# Designing a minibinder for a CHRD domain-containing protein

Our target is a CHRD domain-containing protein from an Acidobacteriota bacterium.

Target: MNGTRGRRGPMRALIVFGLLGLLGAAPGAQRGERFRGRLSVLPVDPATARTMSGSGEARATLTGHSLVITGTFEGLSSPATVAHIHRAPPARRGPVAFTVEVTTATSGEVSGSLELDDAQIQALRHSEYYVQIHTENNAGGEIRGWLMPQDPSR

Starting binder: GLLDLDGDEEIYEFLKEAAKEMIEEVEIEVSEEDLDILIELALILYKLVKNQLKNMNSSDKALYYAESKEEVSESNDEVYKIAFLVAFKVALQ

Co-folded model of the target and the binder:
């Protein structure tokens, strides 16, 4: 009697997982939401194509209203002068929102500790902030990257 | 020069063919002088872009392409715009 069909599992796993997810979910802000951006050379033009260089990575953790930013960079064409966080949707330029600390050299670190209001938190979650490092040769910016959510959205 | 024996010649020819294809696709007129400038600029941009891409994951690459394409679209320099897009197209392959 090997022709008997296996019993269909009537388990509604979606319902069970949904309920467990809702009941067991702590607010994500309690553990810290994580964000990451690869710092890459800004789009160049013929004048800057030979002189811009460098790369890096920025990471940020949001806990409640507190955003802690860390990052590293290397290979800039000239020493960094200032680092900012700008607000714009991905792939668009935008105004300075915050200033963060940066090593004033061709390689080093970026760091910041910021307090965000609710609207700024929503902007962060929608990938509307980018980190940008400015340099002596490239006052308009040399490398930048958008802070992208690292935790899966449900 | 702008070419050396380590593969610049092969990439130059690939960029040249990609540039001709893109010029025809977008239906613009490019003089022979501007085509030479375009291909030379595409080679410079290709090397920059390729170096930027080498440590990127797929999400990093997609975003970098999108931001670069948006920025280039604001330029008034048609030779530059085509050279950049050609360089990126080749570098992503």
């Amino acid at each position: 009697m090997n022709g008997t069909r296996g019993r269909r599992g009537p388990m509604r796993a979606l319902i069970v997982f949904g309920l467990l997810g809702l009941l067991g979910a702590a607010p994500g802000a309690q553990r810290g939401e994580r964000f990451r951006g690869r710092l890459s050379v800004l789009p160049v033009d013929p004048a800057t194509a030979r002189t811009m260089s460098g790369s890096g990575e920025a990471r940020a953790t949001l806990t409640g209203h507190s955003l802690v930013i860390t990052g590293t960079f290397e290979g800039l064409s000239s020493p960094a002068t200032v680092a900012h966080i700008h607000r714009a949707p991905p792939a668009r330029r935008g105004p300075v929102a915050f200033t963060v600390e940066v090593t004033t050299a061709t390689s080093g670190e970026v760091s910041g500790s910021l307090e965000l209001d609710d609207a700024q938190i929503q902007a962060l979650r929608h990938s509307e902030y980018y980190v940008q490092i400015h340099t002596e040769n490239n006052a308009g910016g040399e490398i930048r990257g958008w802070l992208m959510p690292q935790d899966p959205s449900r | 020069g702008l070419l050396d024996l380590d593969g610049d010649e092969e990439i130059y020819e690939f960029l040249k063919e990609a540039a001709k294809e893109m010029i025809e696709e977008v239906e613009i007129e490019v003089s022979e002088e501007d085509l030479d400038i375009l291909i030379e600029l595409a080679l410079i941009l290709y090397k920059l872009v390729k170096n930027q891409l080498k440590n990127m994951n797929s999400s990093d690459k997609a975003l970098y392409y999108a931001e670069s394409k948006e920025e280039v679209s604001e330029s008034n320099d048609e030779v530059y715009k085509i050279a950049f897009l050609v360089a990126f197209k080749v570098a992503l392959q």

Every structure and every effect on binding here is a computed prediction, not a measurement.

## Trial 1: M56Q

We begin in a binder loop, where Met56 rests against the target's Arg38. With M56Q, the binder is predicted to bind far less avidly than our starting design. No reliable pose emerges, hinting that methionine's nonpolar surface matters here.

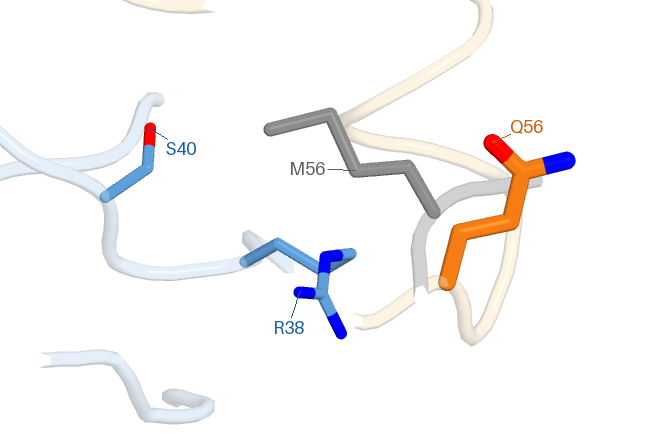
M56Q near target Arg38 and Ser40, with the old side chain gray, the new one orange and target residues blue. The close-ups each come from a single predicted structure, whose polar contacts are dashed; the description keeps to bonds found in a majority of the models.

## Trial 2: L41F

Leu41, in the binder's third helix, lies against target Pro46. We expect stronger binding from L41F, which becomes our working design. Phenylalanine meets the same proline, perhaps offering it a broader face.

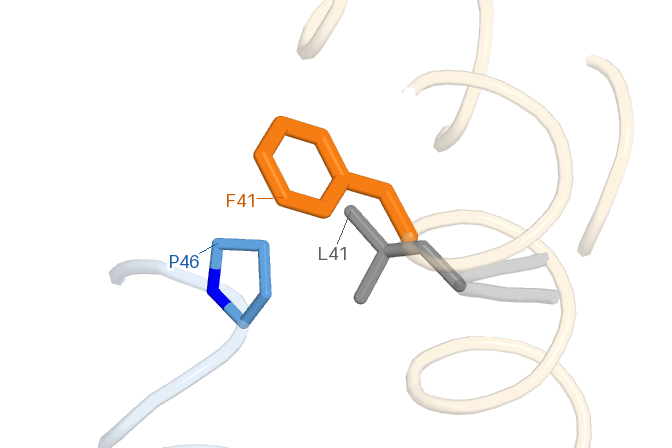
L41F beside target Pro46.

## Trial 3: E67Q

In helix 4, Glu67 contacts the target's Ala91 and Trp146 and forms a salt bridge with Arg144. The predicted verdict on E67Q is improved binding, so we keep it. Glutamine loses the bridge and only grazes target Pro90, Ala91 and Trp146, while binder Tyr64 gains target Leu42. These contacts don't readily explain the improvement.

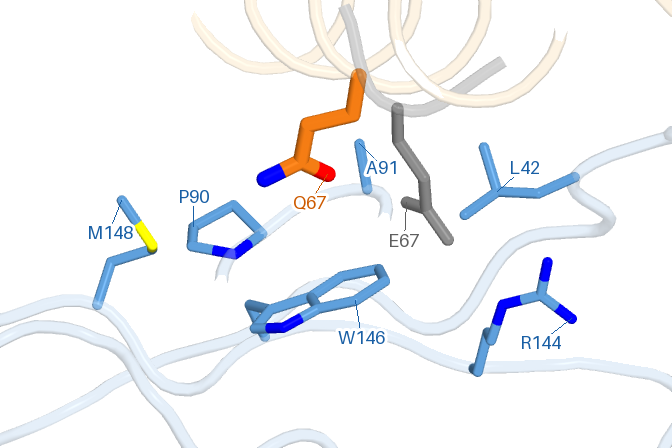
E67Q near target Ala91, Arg144 and Trp146.

## Trial 4: L45V and D60N

Leu45, in helix 3, brushes target Ala49; Asp60, in helix 4, pairs with target Arg36 and leans on Arg38. Carrying both replacements, the binder has poorer predicted binding than the working design. Valine grazes target Val44, and asparagine scarcely reaches the arginines. The lost salt bridge is a suspect, but we can't separate the replacements.

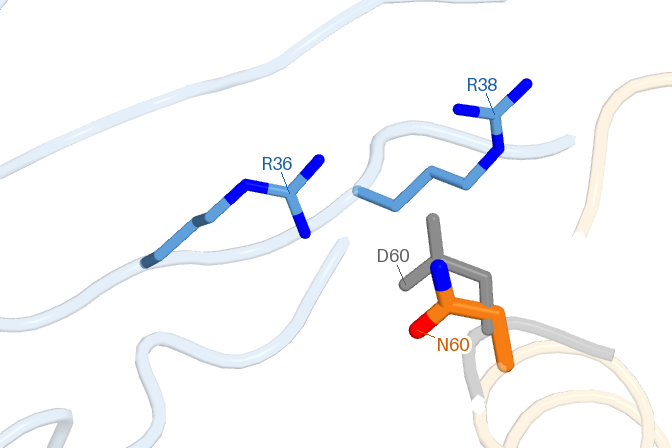
D60N beside target Arg36 and Arg38.

## Trial 5: M56E

Back to Met56, which lies on target Arg38. With M56E, the binder ranks far below the working design in predicted binding. Glutamate does form a salt bridge with Arg38, but packing thins elsewhere. Taken with glutamine, this suggests a polar tip cannot stand in for methionine.

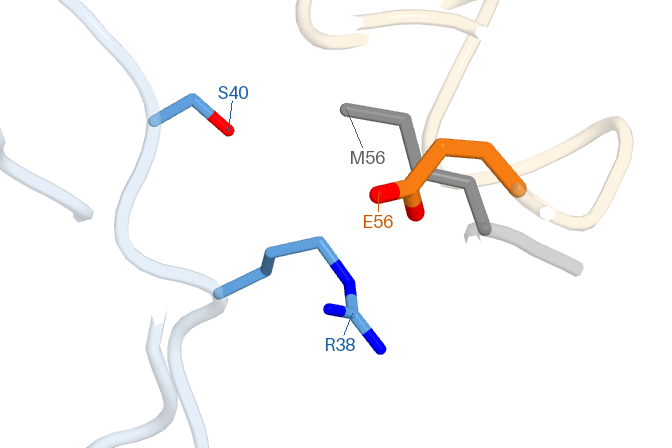
M56E near target Arg38 and Ser40.

## Trial 6: D60E

Now we lengthen Asp60, the partner of target Arg36. In the prediction, D60E seems to bind less strongly than the working design. Yet glutamate bridges to both Arg36 and Arg38. Charge alone is apparently insufficient; aspartate's shorter reach may fit better.

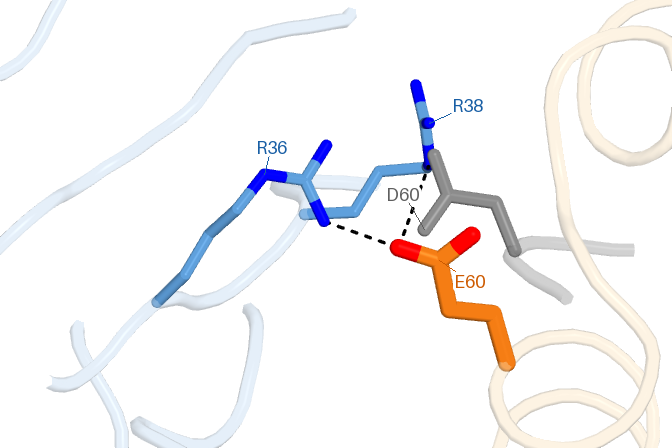
D60E beside target Arg36 and Arg38.

## Trial 7: L48A and D60E

Leu48, in helix 3, nestles against target Val41 and Ala49, while Asp60 pairs with Arg36. This variant is expected to bind far less avidly than the working design. Glutamate again bridges both arginines, but alanine only skims target Val44 and Ala49. Since D60E alone costs less, losing leucine's bulk probably adds to the damage.

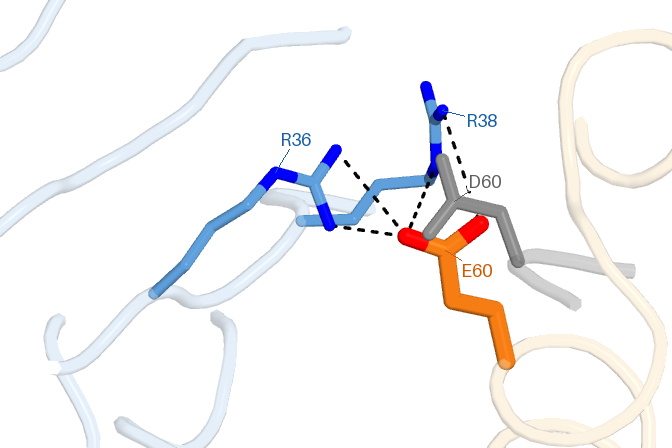
D60E, from the paired replacement, beside target Arg36 and Arg38.

## Trial 8: D60Y

Next, an aromatic ring replaces Asp60 beside the target's Arg36 and Arg38. We expect much weaker binding than the working design offers. There is no dependable pose; presumably a bulky, neutral residue suits this positive pocket poorly.

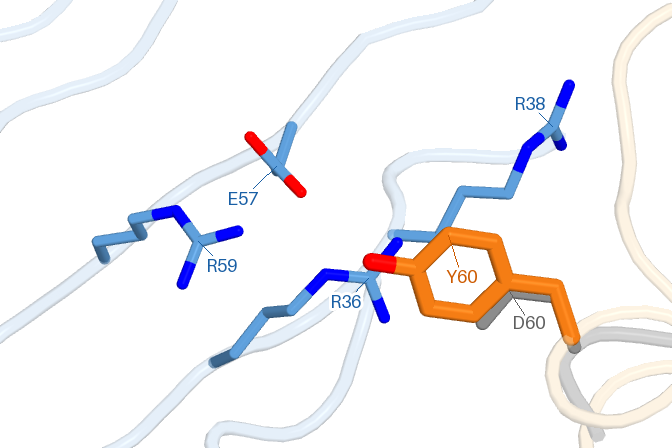
D60Y laid onto the earlier pose, near target Arg36, Arg38, Glu57 and Arg59.

## Trial 9: F41E and Q67D

Phe41 covers target Pro46, and Gln67 grazes Pro90, Ala91 and Trp146. The predicted verdict is sharply worsened binding. Neither new acid holds a lasting contact, the pose shifts, and binder Tyr80 loses its hydrogen bond to target Val44. Charge may be unwelcome on these largely nonpolar surfaces, though we can't apportion the blame.

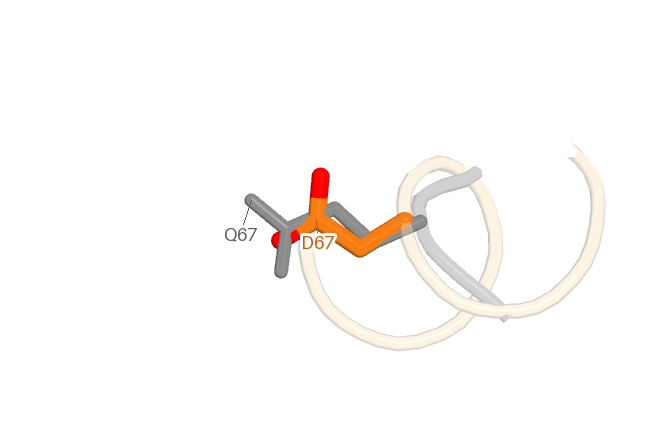
Q67D, with the old binder laid onto the new pose and no target residue close enough to draw.

## Trial 10: N55Y

Asn55, in the binder's loop, lightly touches target Arg38 and Ser55. Carrying N55Y, the binder is predicted to be impaired relative to the working design. Tyrosine makes the same faint contacts, so they leave the decline unexplained.

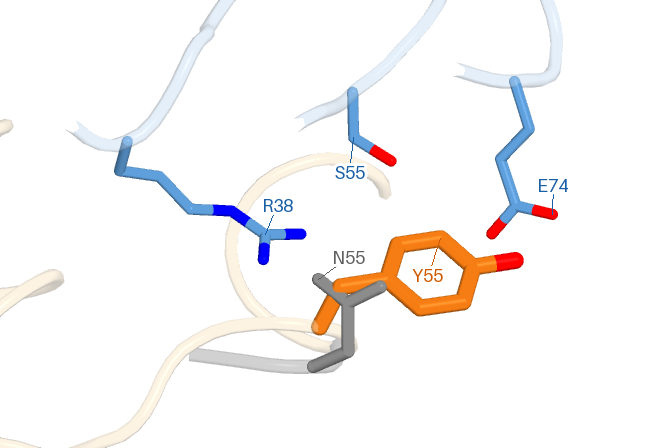
N55Y near target Arg38, Ser55 and Glu74.

## Trial 11: D60A

Here we trim Asp60, which engages target Arg36 and Arg38. With D60A, predicted binding ranks far below the working design's, and no trustworthy pose appears. Small size is evidently insufficient too: the site seems to want both aspartate's charge and its length.

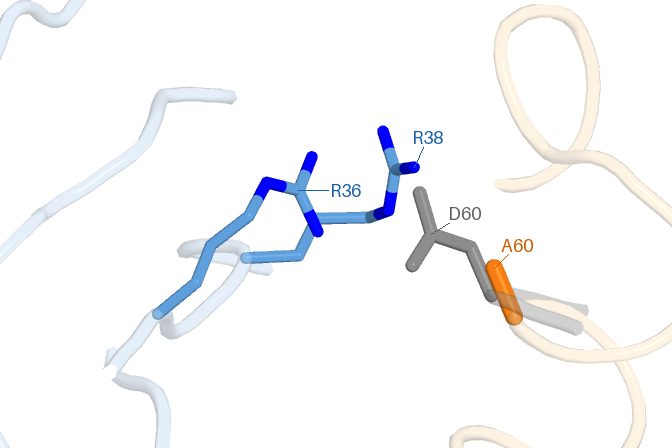
D60A beside target Arg36 and Arg38.

## Trial 12: F84I

Phe84, in helix 5, sits against target Pro43. The F84I variant seems, in the prediction, to bind about as strongly as the working design. Isoleucine just brushes target Val44, while binder Gln67 gains a hydrogen bond to target Arg144, possibly compensating. We stay with phenylalanine.

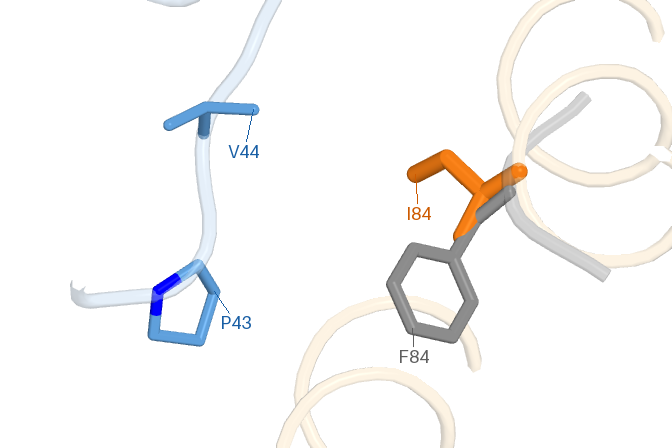
F84I near target Pro43 and Val44.

## Trial 13: E71F

Glu71, in helix 4, makes salt bridges with target Arg93 and Arg144. With E71F, the binder is expected to bind far less avidly than the working design. The ring settles on target Pro43 and Ala91, but the bridges vanish, as does binder Tyr64's hydrogen bond to target Val41. Packing apparently cannot repay those polar losses.

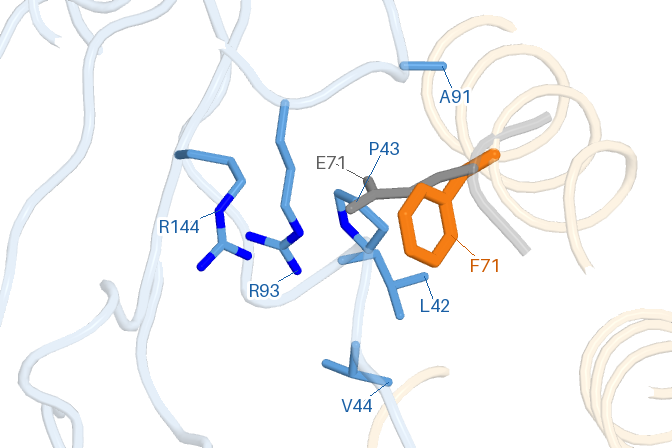
E71F among target Pro43, Ala91, Arg93 and Arg144.

## Trial 14: F41Y and L45I

On helix 3, Phe41 lies on target Pro46 and Leu45 brushes Ala49. We expect stronger binding from this pair, and both enter the working design. Tyrosine keeps the proline contact, isoleucine fits against target Val44 and Pro46, and binder Ile44 and Ser68 gain contacts with that loop. Snugger packing plausibly helps, though neither replacement earns individual credit.

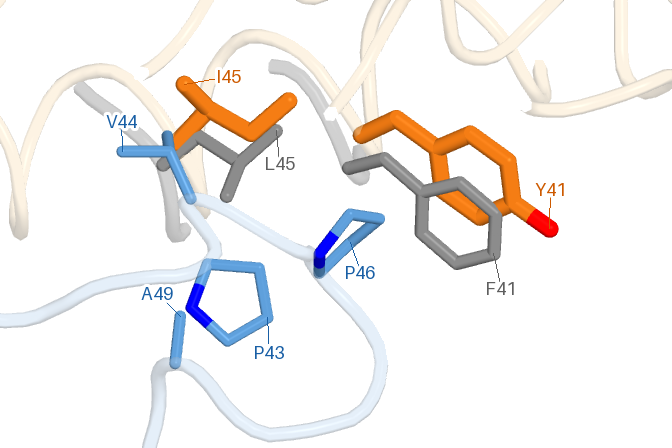
F41Y and L45I near target Pro43, Val44, Pro46 and Ala49.

## Trial 15: I45A

We now shrink Ile45, which presses on target Val44 and Pro46. The predicted verdict on I45A is worsened binding. Alanine merely skims target Ala49, and binder Ile44, Tyr64 and Ser68 lose contacts with that loop. Isoleucine's bulk and shape probably help hold this patch together.

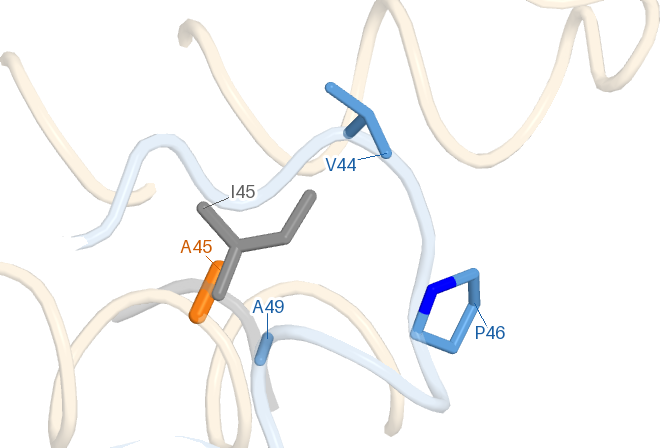
I45A near target Val44, Pro46 and Ala49.

## Trial 16: E40A and E70Q

Glu40, in helix 3, grazes target Arg50; Glu70, in helix 4, touches Ala91 and pairs with Arg92. Carrying both replacements, the binder falls behind the working design in predicted binding. Alanine makes no lasting contact, and glutamine keeps Ala91 but loses the salt bridge. Removing acids near arginines may be the cost, though either replacement could be responsible.

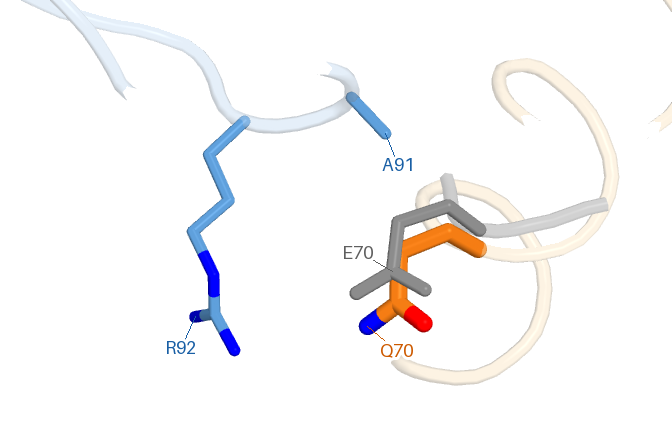
E70Q beside target Ala91 and Arg92.

## Trial 17: S68R and E70D

On helix 4, Ser68 touches target Val44, and Glu70 meets Ala91 and Arg92. With this pair, predicted binding ranks far below the working design's. Aspartate preserves glutamate's contacts. Arginine hydrogen-bonds to target Val41's backbone, while binder Tyr64 loses its own bond there and helix 3 loses packing. Crowding by arginine is plausible, but neither replacement is tested alone.

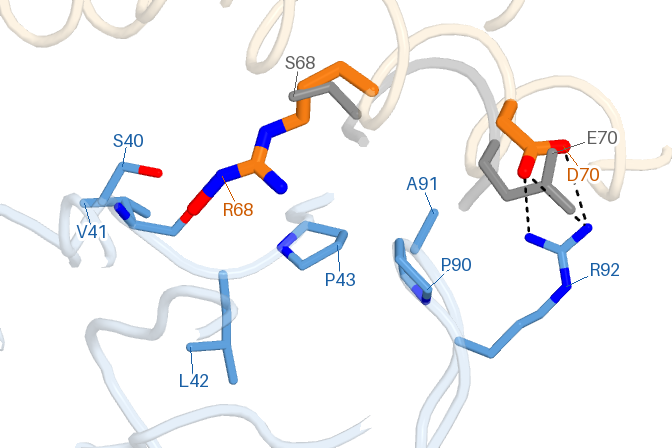
S68R and E70D near target Val41, Pro43, Ala91 and Arg92.

## Trial 18: L48E

Leu48 is tucked against target Val41, Val44 and Ala49. In the prediction, L48E seems to bind far less strongly than the working design, with no convincing pose. Burying a charge in this hydrophobic patch is the likely problem.

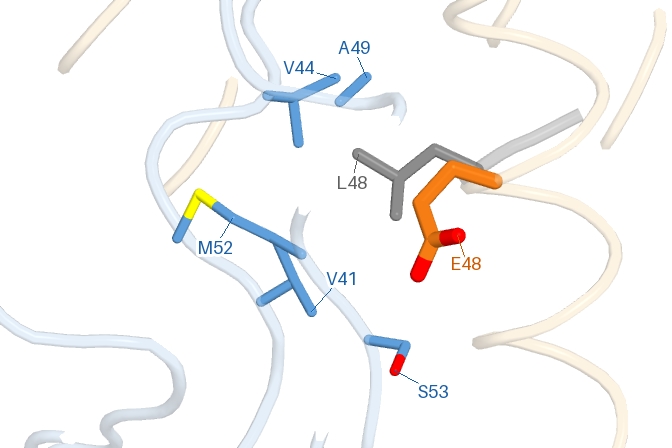
L48E laid onto the earlier pose, near target Val41, Val44 and Ala49.

## What this target wants from a binder

Our best design comes from trial 14 and differs from the start by L41Y, L45I and E67Q. It is predicted to bind far better than the starting binder, with a confidently modelled interface.

Final binder: GLLDLDGDEEIYEFLKEAAKEMIEEVEIEVSEEDLDILIEYALIIYKLVKNQLKNMNSSDKALYYAQSKEEVSESNDEVYKIAFLVAFKVALQ

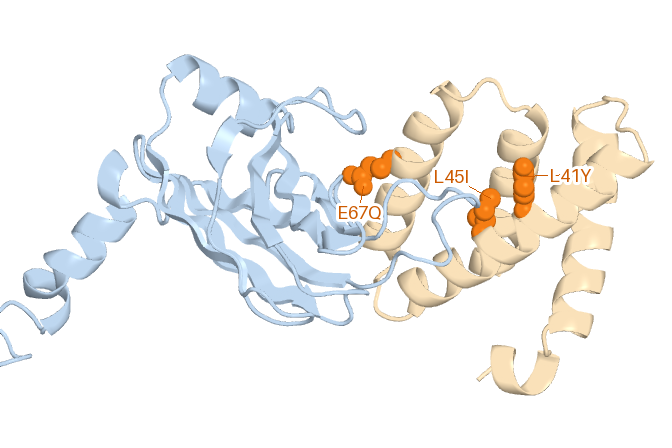
The final complex, target pale blue and binder pale orange, with side chains that differ from the start as orange spheres.

The predictions favor close nonpolar packing on the target's loop from Val41 to Ala49: an aromatic ring at binder position 41, isoleucine at 45 and leucine at 48. Position 84 accepts phenylalanine or isoleucine. Binder Gln52, Tyr64 and Tyr80 add hydrogen bonds to that loop's backbone, though no trial replaces them.

Around that core, the predictions favor binder Met56 against target Arg38, Asp60 against Arg36 and Glu71 against Arg93. Position 67 does better as neutral glutamine. Binder Glu70, facing target Arg92, and the small Ser68 look worth keeping, on less direct evidence.

The predictions argue against shrinking binder position 45 or 48, charging 48, putting glutamine or glutamate at 56, and placing the aromatic rings we tried at 55, 60 or 71. And although this target offers many arginines, an extra salt bridge does not by itself improve predicted binding.